# Substitutions in a minibinder against a hemerythrin domain-containing protein

The target is a hemerythrin domain-containing protein from Cyanobacteriota.

Target sequence: MLAAEHRSIEQRIDALEAANHAVEAERRFRELYRILFLHHYGETLVFYPSMREYEQTAVYLETVEEEHSTTMVLLEQMRQLSPVDPTFQARLDELKELIMGHIEEEENEIFAAVRTCMDEQELRQLAQEFKSIQIKTAPKIEARIKDLNP

Starting binder sequence: MSRLERHFRFKRVVALKMVKKVPNPELRRELKEAVEEFYAEVMTVLRDPDLSEDEKFEEIVDLFFEFAEDMADKFNRAR

Here is the predicted structure of the unmutated complex.
């Protein structure tokens, strides 16, 4: 479930990098912002609180929380810029590096640690809660992204 | 909601550690104030007995957007 969202995030970063003009880049950036926010919100409200309850997974939380904080600042900095601004491209490069490292840590280390302390039924329940939070909050998040005006 | 409250307290600690590493002392002070205010507002929402769980999650979305905007503005002024 999270791996599929990671693939979608990677695809949207690539699409934004490939945008040919400002209007297309703005549209692709808003979509990237939406999917990243929803992903991080589900992690913050569901996944990471559960990781805190187990010694095996709690050790990763400081790093992933630092990455979330940095990501949110980068996204808002980019939202305040035109996509043709060289600073926007510099922030996008930083964001891509951060997100790829975050995904690699989750898929290569964190998910393995989770499987040592959470069984299949618990993981299925967390996945359901993760999607439920995203579905319930998506309209508010989408409205806030549309209200973010340069 | 004690699991989520504990996690947000941890998030606050991590954010303050990141702020301590900021070398510009004026920016560091402004970021500290923004972090403290944000997490205090989140705790107020989480503890509000008049809000449903869904209402709390929607309110926290607003708080995250406001926090991100505030942080980005502070970083931009320091540049």
């Amino acid at each position: 479930m999270l791996a599929a969202e990671h693939r979608s995030i990677e695809q949207r970063i690539d699409a934004l990098e490939a945008a040919n003009h400002a209007v297309e880049a703005e549209r692709r950036f808003r979509e990237l912002y939406r999917i990243l926010f929803l992903h991080h919100y589900g992690e913050t409200l569901v996944f990471y609180p559960s990781m805190r309850e187990y010694e095996q997974t709690a050790v990763y939380l400081e790093t992933v929380e630092e990455e979330h904080s940095t990501t949110m600042v980068l996204l808002e900095q980019m939202r305040q810029l035109s996509p043709v601004d060289p600073t926007f491209q510099a922030r996008l490069d930083e964001l891509k590096e951060l997100i790829m490292g975050h995904i690699e840590e989750e898929e290569n280390e964190i998910f393995a640690a989770v499987r040592t302390c959470m069984d299949e039924q618990e993981l299925r329940q967390l996945a359901q809660e993760f999607k439920s939070i995203q579905i319930k909050t998506a309209p508010k998040i989408e409205a806030r992204i549309k209200d973010l005006n340069p | 909601m004690s699991r989520l409250e504990r996690h947000f307290r941890f998030k606050r600690v991590v954010a303050l550690k990141m702020v301590k590493k900021v070398p510009n002392p004026e920016l560091r002070r402004e970021l500290k104030e923004a972090v403290e205010e944000f997490y205090a507002e989140v705790m107020t929402v989480l503890r509000d007995p008049d809000l449903s769980e869904d209402e709390k999650f929607e309110e926290i979305v607003d708080l995250f957007f406001e926090f991100a905007e505030d942080m980005a503005d502070k970083f931009n002024r320091a540049r």

Every structure and outcome here reflects how a computational model sees the interface, and none is a laboratory measurement.

## D to Y at position 62, A to R at position 68

Predicted binding is essentially unchanged, and the starting design remains the parent. In the binder's third helix, Y62 packs against target R144 but gives up the aspartate's salt bridges to K140 and R144. R68 reaches further than alanine, hydrogen-bonding to target Y33 and touching F37 and M72. Gain and loss may cancel.

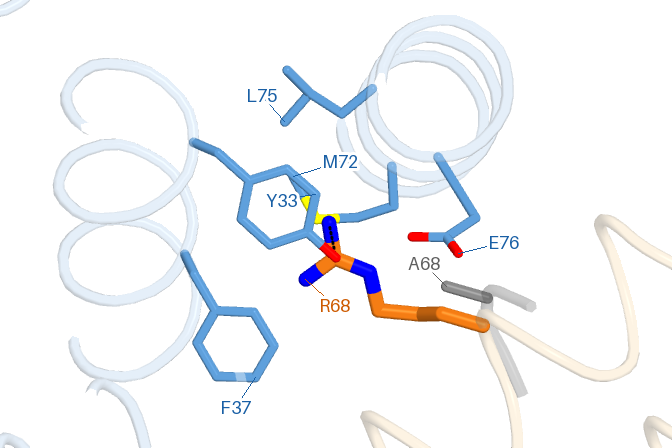
A to R at binder position 68 near target Y33, F37 and M72, with the old side chain gray, the new one orange and target residues blue. Throughout, dashed lines are the polar contacts of just the one model drawn; the discussion ignores those that don't recur across predictions.

## M to L at position 18, V to I at position 61

The modelled interaction stays about as strong, so neither substitution is kept. In the first helix, the shorter L18 still meets target E66 but no longer S69. Binder I61 covers the same target residues as valine (Y41, T137, K140 and I141), so its extra carbon finds no new partner.

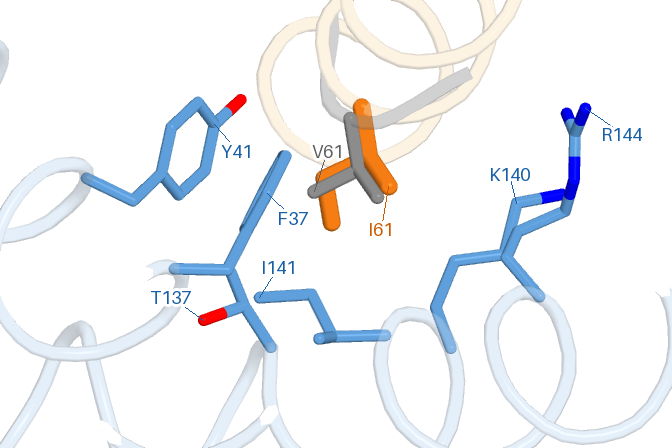
V to I at binder position 61, with target Y41, T137, K140 and I141.

## L to M at position 4, F to L at position 64

This variant is predicted to diminish binding and is discarded. Binder M4 adds target P49 to its contact with L45, while L64 keeps target Y41 but loses F37. Reduced packing on this aromatic patch could contribute, although either substitution may be responsible.

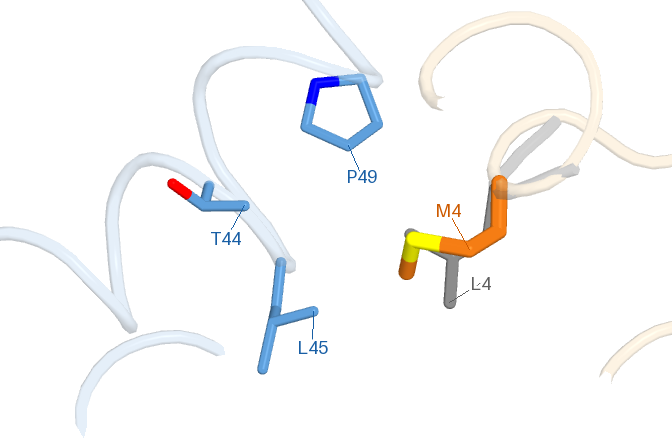
L to M at binder position 4, with target T44, L45 and P49.

## K to N at position 11, N to Q at position 76

Predicted binding holds level, and the parent stays. Binder N11 replaces a salt bridge to target E65 with a hydrogen bond, which may partly compensate. At the end of the third helix, Q76 only grazes target Q80, so the hydrogen bond that asparagine makes there seems dispensable.

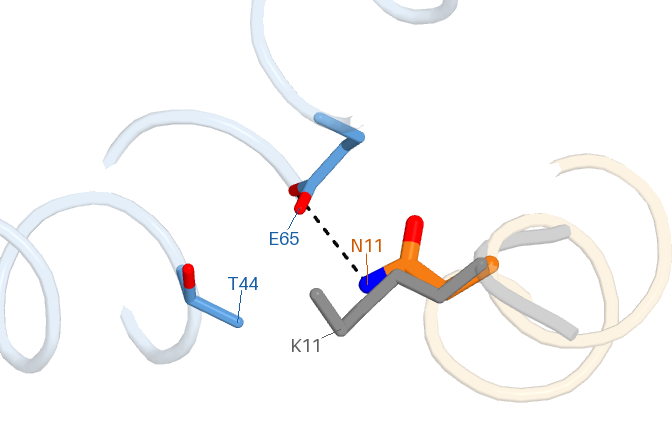
K to N at binder position 11, with target T44 and E65.

## F to K at position 8, K to P at position 21

The modelled interaction gets much weaker, and the variant is dropped. Binder F8 rests on target T44 and L45, whereas the charged K8 finds no stable partner. Proline, which lacks a backbone NH, may also disturb the first helix. The binder shifts on the target, and its R3 loses P49, S50 and E53.

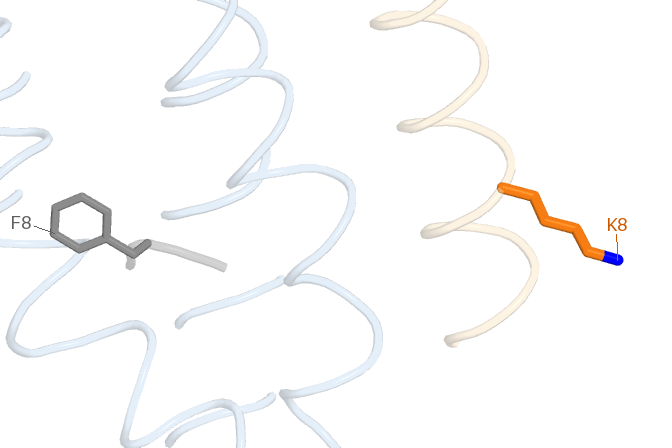
F to K at binder position 8, with the old binder overlaid on the new pose and no target residue near enough to draw.

## F to W at position 64, F to L at position 65

There is little change in predicted binding, and the parent is retained. Binder W64 trades target F37 for H40 and T44 while staying on Y41. The smaller L65 reaches less of the target but keeps F37, I141 and R144. This patch appears to accept more than one hydrophobic arrangement.

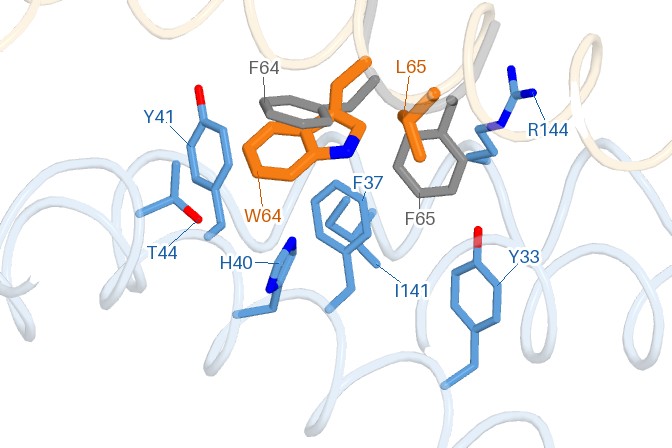
F to W at binder position 64 and F to L at position 65, with target F37, H40, Y41, I141 and R144.

## R to K at position 3, K to R at position 21

Predicted binding is improved, and this variant becomes the parent. Binder K3 preserves the packing on target P49 and E53 and the hydrogen bond to S50. Where lysine only brushes target E66, binder R21 forms a salt bridge, plausibly through its longer reach. That bridge is an attractive explanation, but the two substitutions are not tested separately.

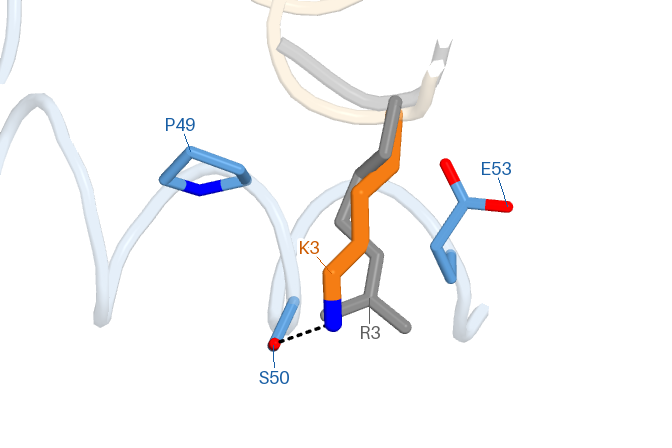
R to K at binder position 3, with target P49, S50 and E53.

## F to L at position 8, F to I at position 64

The pair leaves predicted binding about where it is and is not adopted. Binder L8 has scant contact with target T44, yet it stays hydrophobic, unlike the earlier lysine. Binder I64 holds both target F37 and Y41, suggesting that this position does not require a ring.

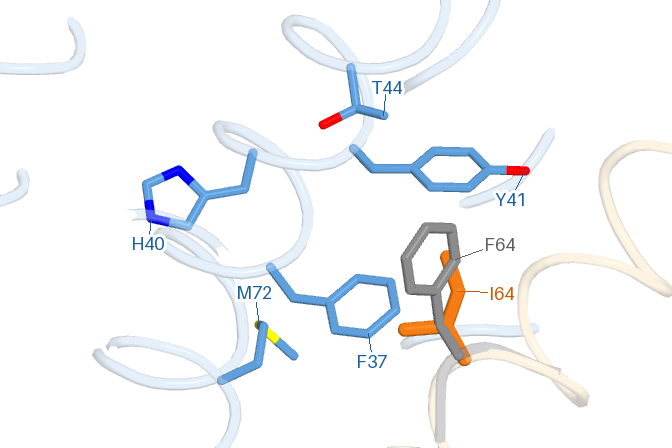
F to I at binder position 64, with target F37, H40 and Y41.

## K to I at position 17, E to L at position 66

Predicted binding is reduced, so the parent stands. Binder I17 cannot reproduce lysine's salt bridge to target E62. Binder position 66 lies at the fringe of the interface, only skimming target R144 with either side chain, which makes the lost bridge the likelier cause.

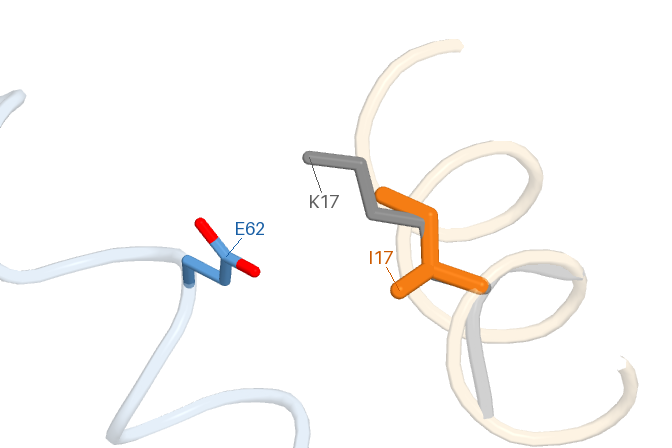
K to I at binder position 17, with target E62.

## R to K at position 6, E to I at position 66

The modelled interaction is about the same, and neither change carries forward. Binder K6 loses arginine's salt bridge to target E53 at no evident cost. Binder I66 remains peripheral, and tolerance of a hydrophobic residue here further implicates position 17 in the preceding variant.

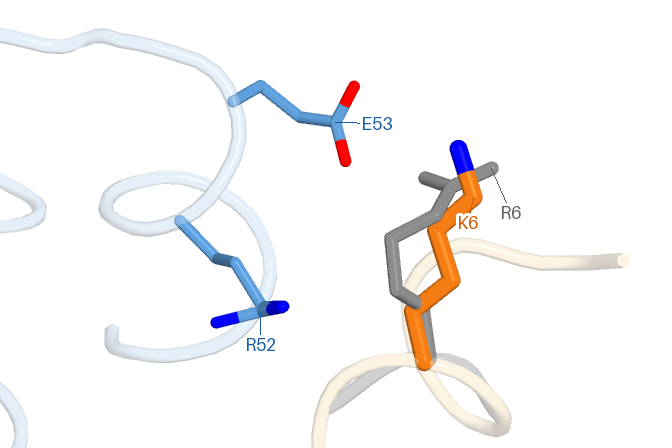
R to K at binder position 6, with target R52 and E53.

## F to V at position 57, A to L at position 68

Together these substitutions are predicted to boost binding, and both enter the parent. Binder V57 keeps target I133 while releasing L45 and a backbone hydrogen bond to Y41. L68 packs against target F37, M72, V73 and E76, a largely nonpolar surface that alanine hardly reaches. Filling this space may drive the gain, though the smaller V57 could also let the helix settle differently.

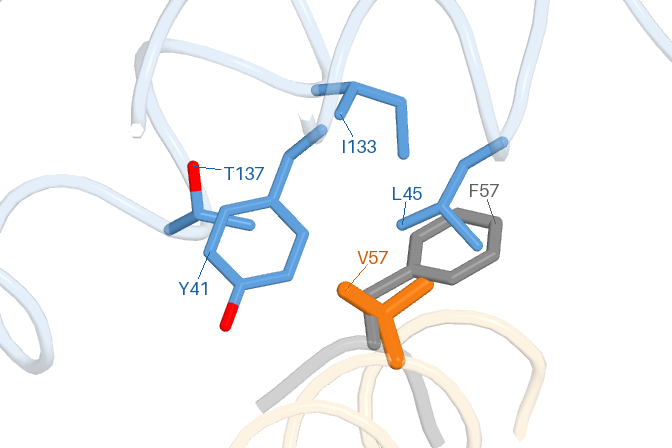
F to V at binder position 57, with target Y41, L45 and I133.

## H to K at position 7, D to W at position 62

Predicted binding falls sharply, and the variant is set aside. Binder H7 nestles among target Y48, P49 and L61 and hydrogen-bonds to E65. K7 makes a salt bridge to E65 but loses L61, and a flexible, charged chain may suit this niche less well than a ring. Binder W62 also forfeits the salt bridge to target K140, although the earlier variant with tyrosine there tolerates that loss.

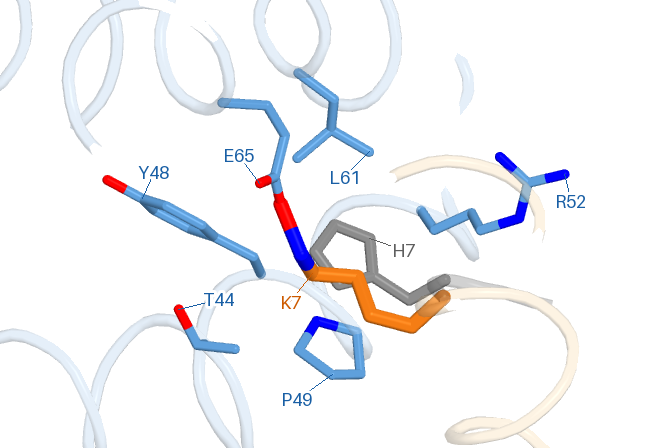
H to K at binder position 7, with target Y48, P49, L61 and E65.

## K to W at position 11, V to E at position 61

The modelled interaction gets weaker, leaving the parent in place. Binder W11 loses both the hydrogen bond to target T44 and the salt bridge to E65, without the polar replacement that asparagine offers. Binder E61 puts a charge against target Y41 and T137 and forms no salt bridge with nearby K140. Either change could be costly.

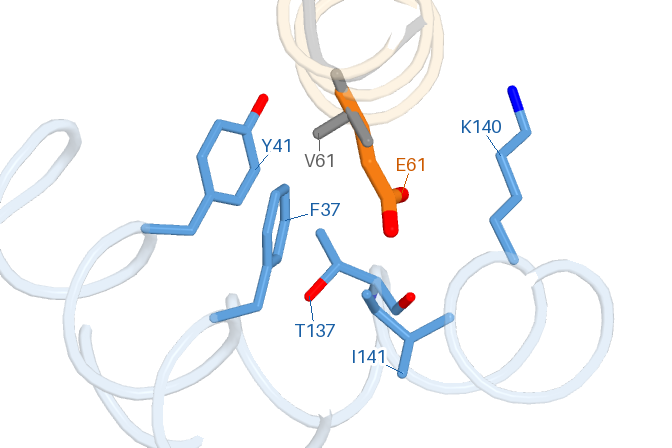
V to E at binder position 61, with target Y41, T137 and K140.

## V to R at position 13, N to D at position 76

Predicted binding barely moves, and the variant is not kept. Binder V13 has no lasting target contact, and R13 only brings a like charge near target R52. Binder D76 hydrogen-bonds to target Q77 instead of Q80, apparently an even exchange.

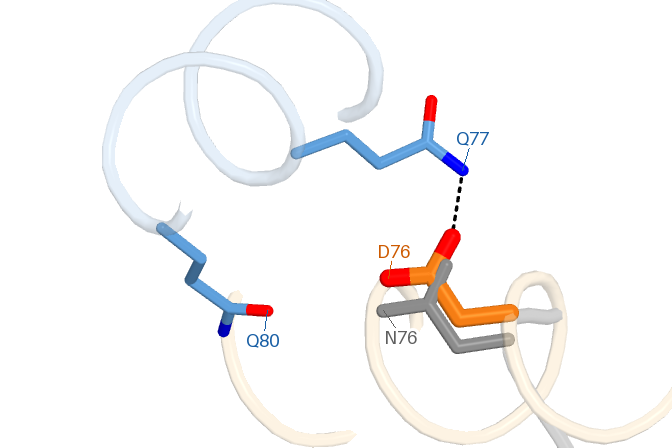
N to D at binder position 76, with target Q77 and Q80.

## K to F at position 17, L to P at position 68

This combination is predicted to diminish binding greatly and is rejected. Binder F17, like isoleucine before it, loses the salt bridge to target E62. P68 retains only target M72 from leucine's patch, and a proline probably strains the third helix as well.

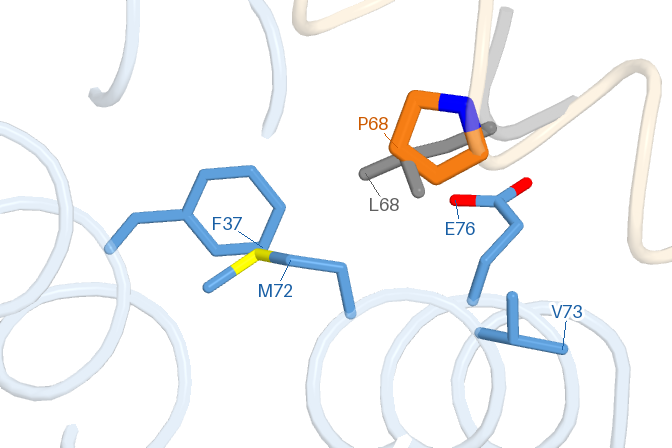
L to P at binder position 68, with target F37, M72, V73 and E76.

## V to I at position 14, F to H at position 75

Predicted binding is practically unchanged, as is the parent. Binder I14 lies against target E62 and E66 just as valine does. Binder H75 leaves target V73 and only brushes Q77, so the phenylalanine's contact seems to contribute little.

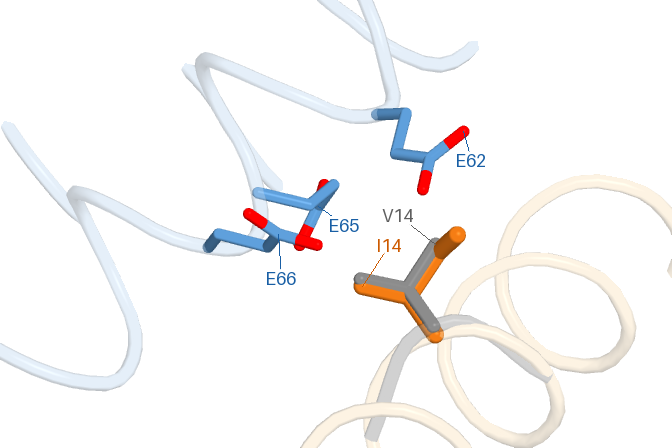
V to I at binder position 14, with target E62, E65 and E66.

## V to W at position 61, E to W at position 69

The modelled interaction weakens, and the parent is kept. Binder W61 adds contacts with target F37 and I141, but its neighbor D62 no longer packs on target K140. Binder W69 removes a like-charge approach to target E76 but also a salt bridge to R144. The bulky rings may disturb the fit, though the contacts do not settle the cause.

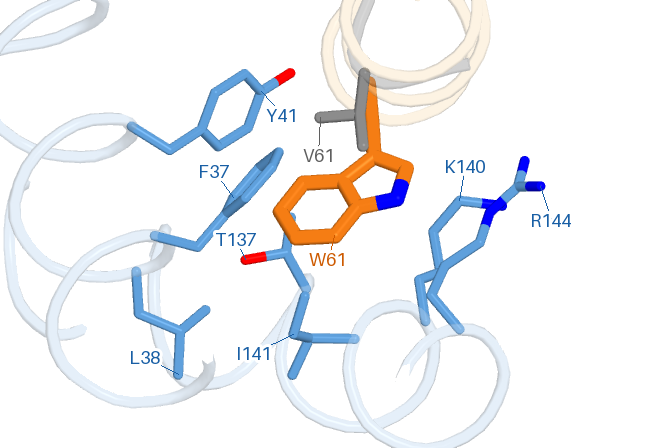
V to W at binder position 61, with target F37, Y41, T137, K140 and I141.

## The final design

The best design carries R to K at position 3, K to R at position 21, F to V at position 57 and A to L at position 68. Its predicted binding is far stronger than that of the start, and the interface is modelled with confidence.

Final binder sequence: MSKLERHFRFKRVVALKMVKRVPNPELRRELKEAVEEFYAEVMTVLRDPDLSEDEKVEEIVDLFFEFLEDMADKFNRAR

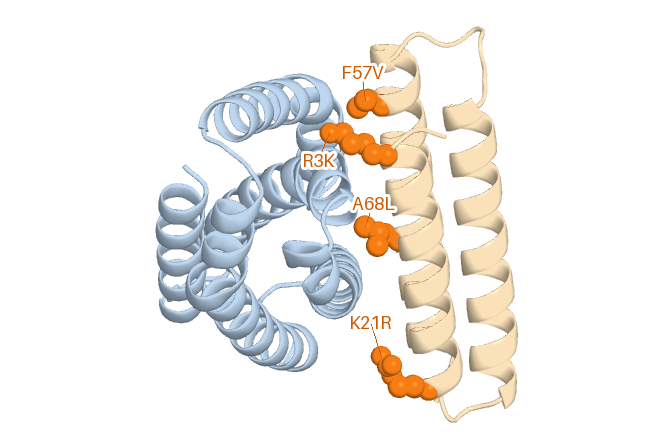
The final complex, with the target pale blue, the binder pale orange and the side chains that differ from the start as orange spheres.

## What this target wants from a binder

Along the binder's first helix, the predictions favor basic and polar side chains facing the target's glutamates: K17 at E62, R21 at E66, and K11 or another hydrogen-bond donor at E65. They also favor keeping binder H7 against target Y48, P49 and L61, and a hydrophobic residue at position 8 near target L45.

Along the third helix, they favor well-fitted hydrophobic side chains. These are leucine at 68 on target F37, M72 and V73, valine at 57 on target I133, valine or isoleucine at 61 on target Y41 and T137, and large nonpolar residues at 64 and 65 over the target's aromatic patch. Binder positions 13, 66, 75 and 76 appear permissive.

Because every substitution is tested in a pair, the cautions are inferences. The predictions argue against proline in either contacting helix, lysine at 7 or 8, hydrophobic replacements for K17, tryptophan at 11, and an acidic or very bulky residue at 61.